Designing a nanobody against Cmr5

The target is the CRISPR type III-B/RAMP module-associated protein Cmr5 from Desulfovibrionaceae: MLRSQQYSDLVFKEVERLLGRADFSHKRYKSLCRRAGGIFRTVGLIQFMAFIEAKADDDNNDHYKALGEQLRRELHELSLVEDFERDAFLRIVRTSQLPEYMHISRSVLELLQWHKRISEVMIVGEADDHDEGE

The starting binder is a nanobody (VHH) of 121 residues: QVQLVESGGGLVQPGGSLRLSCAASGITGEIILTGWYRQAPGKQRELVARSFSELNIKYADSVKGRFTISRDNDKSTVYLQMNSLKPEDTAVYYCNIYYSDAPTDEVLESWGQGTQVTVSS

The site is mostly helical. The target offers hydrophobic side chains at Phe12, Trp114, Ile118, Val121 and Met122, and charged ones at Asp9, Lys13, Lys116, Arg117 and Glu120. Numbering runs sequentially along each chain, not by an antibody scheme.

Each step mutates the parent sequence, meaning the best binder so far, and is judged against it. All structures and changes in binding are predictions, not measurements.

The first step combines Ile32→Thr in CDR1 with Phe52→Met in CDR2. Ile32 rests against the target's Arg117 and Val121, and Phe52 against its Phe12, Val121 and Met122. Once these mutations are made, the predicted interaction is undermined. The binder cannot be placed reliably. Losing hydrophobic surface or an aromatic ring could each matter, but the effects cannot be separated.

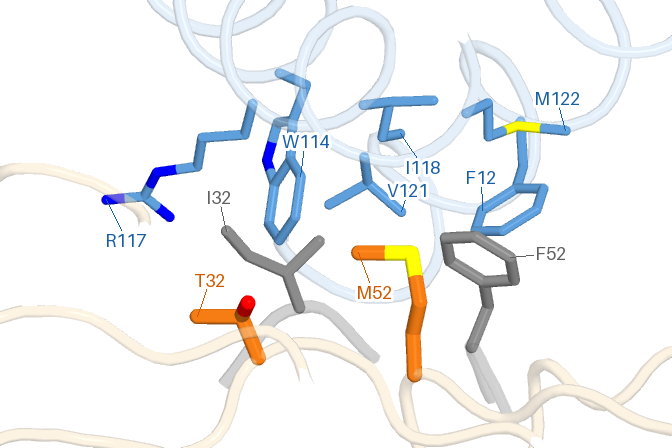
Ile32→Thr and Phe52→Met, with old side chains gray, new ones orange, and target residues including Phe12, Arg117 and Val121 blue. These views use one predicted model apiece and draw its polar contacts as dashes; only those that persist from model to model count as bonds in the text.

Asp105→Phe changes a CDR3 residue that forms salt bridges with the target's Lys116 and Arg117. Applied to the parent sequence, it yields a looser predicted binder. Its placement is uncertain, but a neutral ring presumably cannot replace the attraction between a carboxylate and these basic side chains.

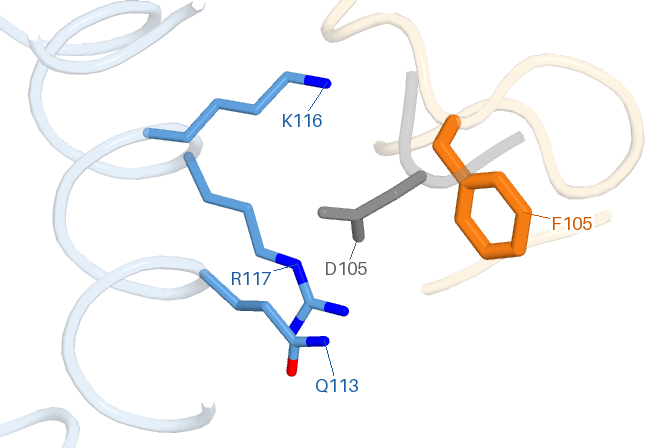
Asp105→Phe beside the target's Gln113, Lys116 and Arg117.

Phe52→Tyr adds a hydroxyl to the ring lying against the target's Phe12, Val121 and Met122. When it is modeled, the complex is stabilized, and Tyr52 enters the parent sequence. Tyrosine touches the same residues, so the contacts do not explain the gain. A slightly larger aromatic side chain may cover them better.

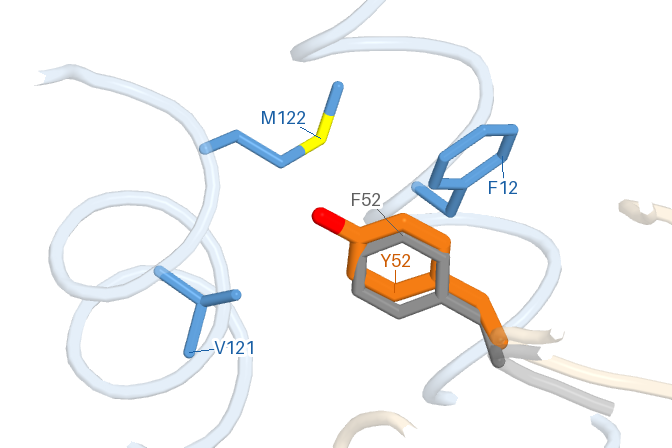
Phe52→Tyr with the target's Phe12, Val121 and Met122.

Ser100→Val alters a CDR3 residue that only grazes the target's Arg117. With it applied, predicted binding is sharply reduced, and no dependable arrangement of the complex emerges. So faint a contact hardly accounts for the loss. Perhaps the loop needs a small or polar residue here to hold its shape.

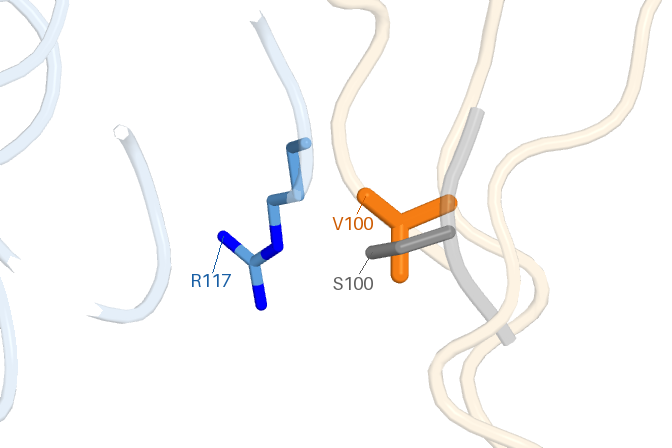
Ser100→Val near the target's Arg117.

Next comes Asp105→Tyr. In the current parent sequence, the aspartate makes a backbone hydrogen bond with the target's Lys116 and a salt bridge with its Arg117. Once the mutation is made, the computed interaction is severely weakened, leaving the new contacts unknown. Tyrosine, like phenylalanine, adds bulk and removes the negative charge, and either could be costly.

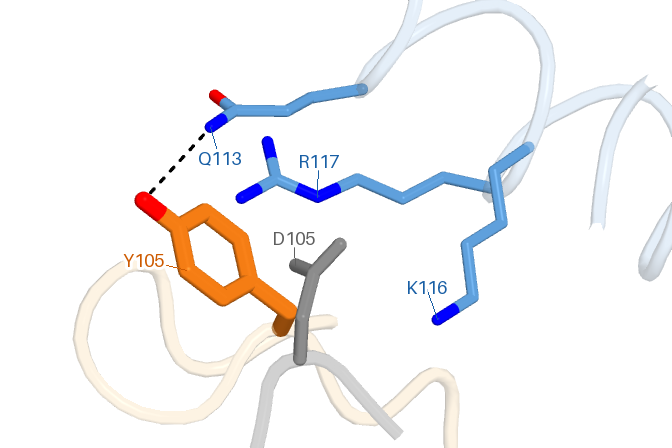
Asp105→Tyr beside the target's Gln113, Lys116 and Arg117.

Ile32→Asp puts an acid where isoleucine meets the target's Arg117 and Val121. It yields a far looser binder in the prediction, with no trustworthy position on the target. Although aspartate could in principle pair with arginine, it probably sacrifices nonpolar packing and brings a charge too close to the valine.

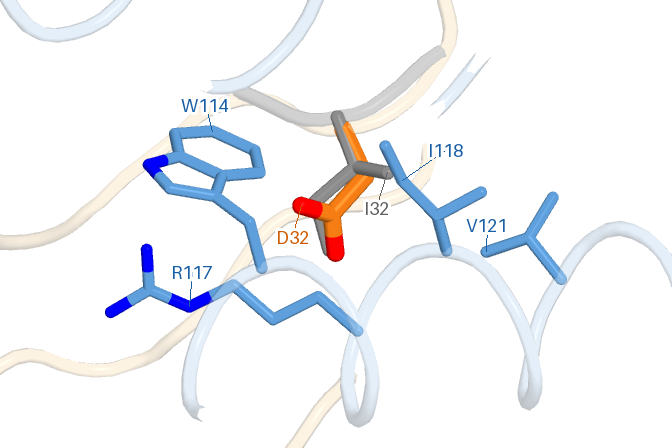
Ile32→Asp, overlaid on the parent's pose, with the target's Trp114, Arg117, Ile118 and Val121.

Ile32→Leu keeps the size and hydrophobicity of that same contact with the target's Arg117 and Val121, but moves the side chain's branch point. When it is modeled, the complex is strongly destabilized and its geometry becomes uncertain. Hydrophobicity alone seems insufficient: the particular shape of isoleucine probably matters.

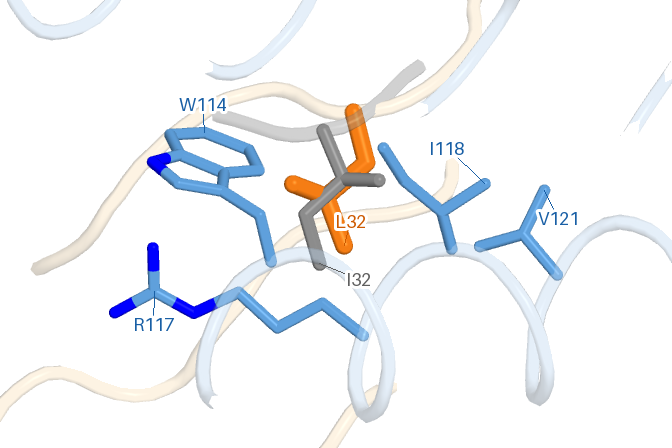
Ile32→Leu with the target's Trp114, Arg117, Ile118 and Val121.

Asn56→Asp and Asp105→Asn come together. Asn56, in CDR2, hydrogen bonds to the target's Asp9 and leans on its Phe12, while Asp105 engages its Lys116 and Arg117. With both applied, binding is expected to fall steeply, and the binder finds no convincing placement. One mutation may repel Asp9 and the other gives up a salt bridge, but their shares of the loss are unknown.

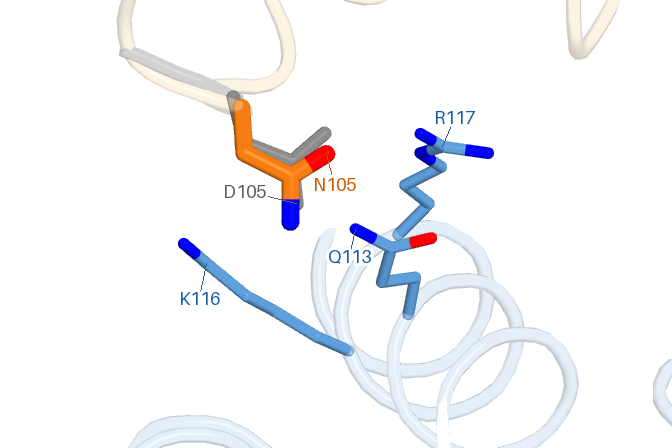
Asp105→Asn, overlaid on the parent's pose, with the target's Gln113, Lys116 and Arg117.

Ile31→Phe, in CDR1, and Ser100→Tyr enlarge residues that lightly brush the target's Trp114 and Arg117, respectively. Once they are made, the predicted interaction is badly undermined, and contacts cannot be assigned. Crowding at position 100 would agree with the valine result, though Phe31 may contribute.

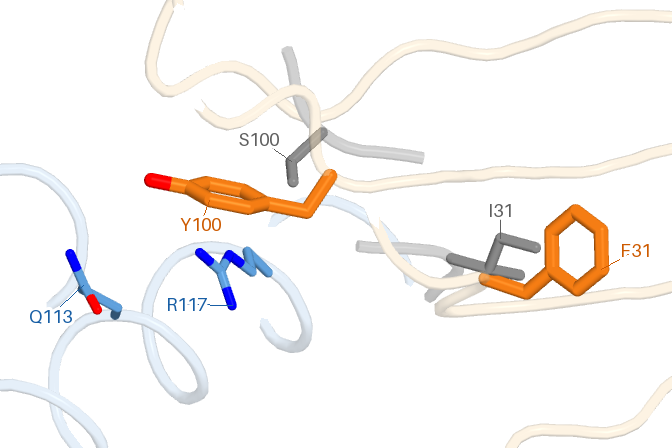
Ile31→Phe and Ser100→Tyr, overlaid on the parent's pose, with the target's Gln113 and Arg117.

Ile31→Glu introduces a charge at the glancing contact with the target's Trp114. It yields a binder predicted to be about equivalent to the parent sequence, which keeps Ile31. Glutamate makes equally slight contact with Trp114, suggesting that this side chain contributes little to the interface.

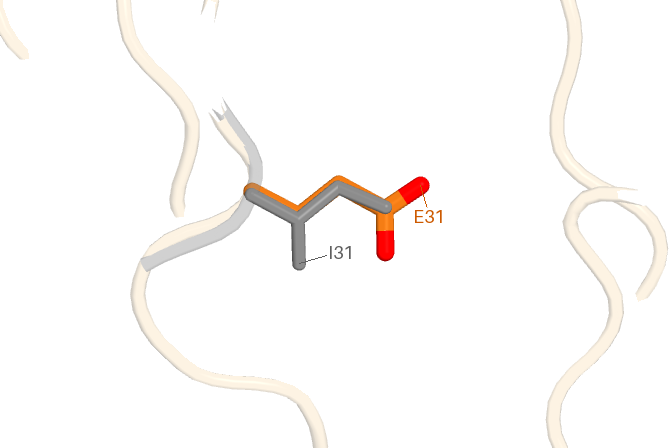
Ile31→Glu, with no target residue close enough to be drawn.

Thr104→Val and Asp105→Gln change neighbors in CDR3. Thr104 just reaches the target's Lys116, while Asp105 bonds with both Lys116 and Arg117. When the pair is modeled, the complex is greatly destabilized and has no reliable structure. Val104 may play a part, but every replacement of Asp105 so far has removed its charge and accompanied a loss, which points to the salt bridge.

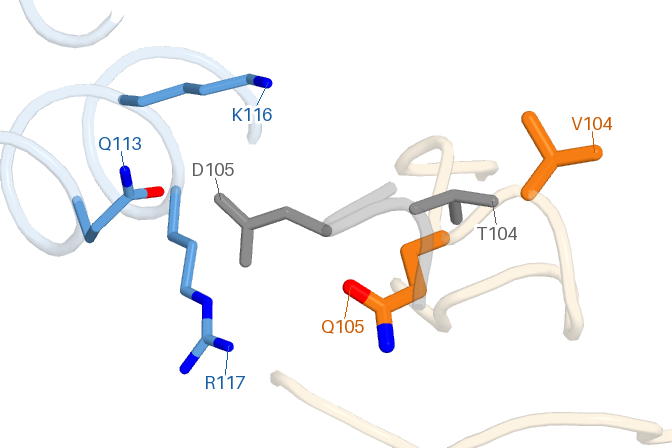
Thr104→Val and Asp105→Gln beside the target's Gln113, Lys116 and Arg117.

Ser53→Lys replaces a CDR2 residue that hydrogen bonds to the target's Asp9. With it applied, computed binding is much reduced, and where the binder sits is unclear. The charges are complementary, but lysine is probably too long for the space that serine occupies.

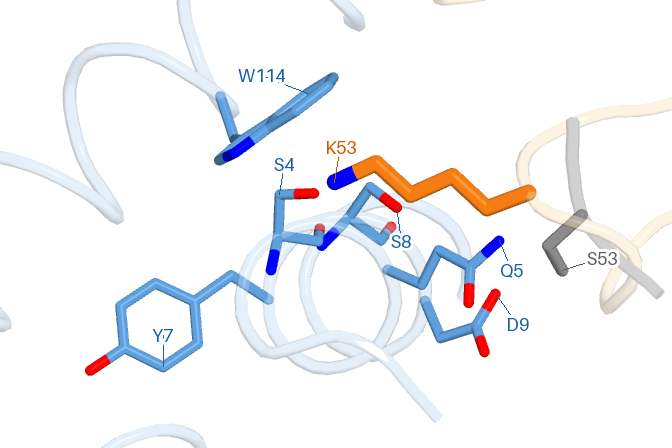
Ser53→Lys, overlaid on the parent's pose, with target residues including Gln5, Ser8 and Asp9.

Tyr52→Trp enlarges the ring system facing the target's Phe12, Val121 and Met122. Once it is made, the predicted interaction is greatly strengthened, and Trp52 is carried forward. Tryptophan keeps those contacts and also reaches the target's Ile118. Its broad indole likely fills this hydrophobic patch more completely, continuing the trend from phenylalanine to tyrosine.

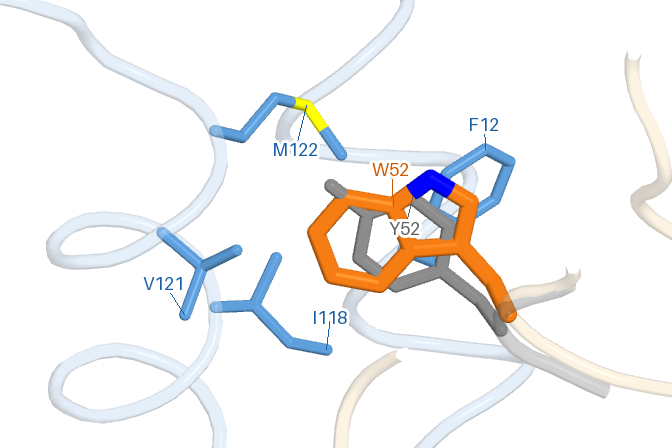
Tyr52→Trp with the target's Phe12, Ile118, Val121 and Met122.

Asn56→Phe changes a residue that now lies against the target's Phe12 without its earlier hydrogen bond to Asp9. It yields a tighter predicted binder, which becomes the parent sequence. Phe56 contacts the target's Asp9, Phe12 and Lys13, and the binder's Ile32 regains a contact with the target's Val121. The ring plausibly extends the hydrophobic interface across Phe12 and the nonpolar stem of Lys13.

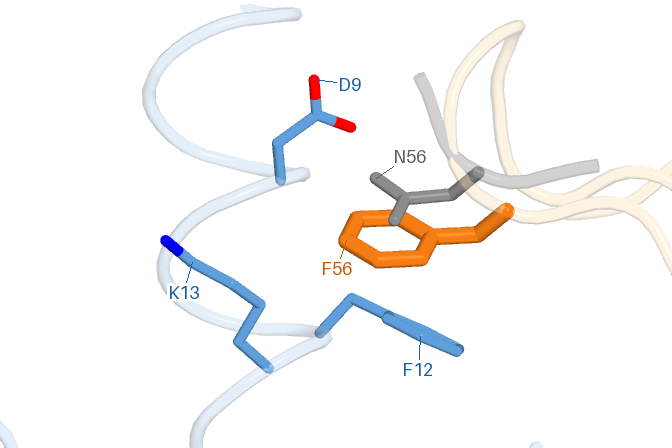
Asn56→Phe with the target's Asp9, Phe12 and Lys13.

Ile31→Tyr and Leu55→His change residues that scarcely meet the target's Trp114 and Asp9, respectively. With both applied, predicted binding is enhanced, and both are kept. Tyr31 remains marginal to Trp114, whereas His55 hydrogen bonds to Asp9. A hydrogen bond donor should suit this acid better than leucine does, but neither mutation is tested alone, so the gain belongs to the pair.

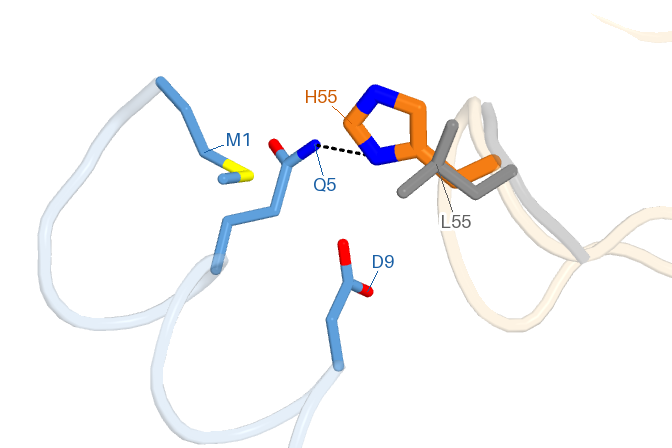
Leu55→His with the target's Met1, Gln5 and Asp9.

The best design overall carries Ile31→Tyr, Phe52→Trp, Leu55→His and Asn56→Phe. It is predicted to bind far better than the starting nanobody, and its interface is modeled with confidence.

Its sequence is: QVQLVESGGGLVQPGGSLRLSCAASGITGEYILTGWYRQAPGKQRELVARSWSEHFIKYADSVKGRFTISRDNDKSTVYLQMNSLKPEDTAVYYCNIYYSDAPTDEVLESWGQGTQVTVSS

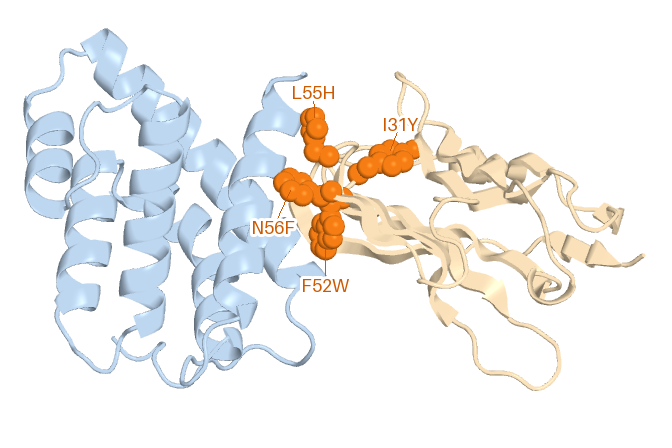
The whole final complex, with the target pale blue, the binder pale orange, and side chains that differ from the start as orange spheres.

For this target, the predictions favor aromatic packing supported by well-placed polar contacts. Binder position 52 does best with tryptophan, spanning the target's Phe12, Ile118, Val121 and Met122, and phenylalanine at position 56 extends that packing. The target's Asp9 is served by hydrogen bonding partners: a small serine at 53 and a histidine at 55, the latter favored together with tyrosine at the peripheral position 31. The target's Arg117 is best met by the negative charge of Asp105 and the nonpolar shape of Ile32. The binder's Glu30, Leu33, Tyr98 and Val107 also line the interface, but their preferences are untested.

The predictions argue against neutral replacements for Asp105, larger side chains at Ser100, lysine at Ser53, and exchanging Ile32, even for leucine. Placing an opposite charge near a charged target residue does not suffice, most likely because the side chain must also fit.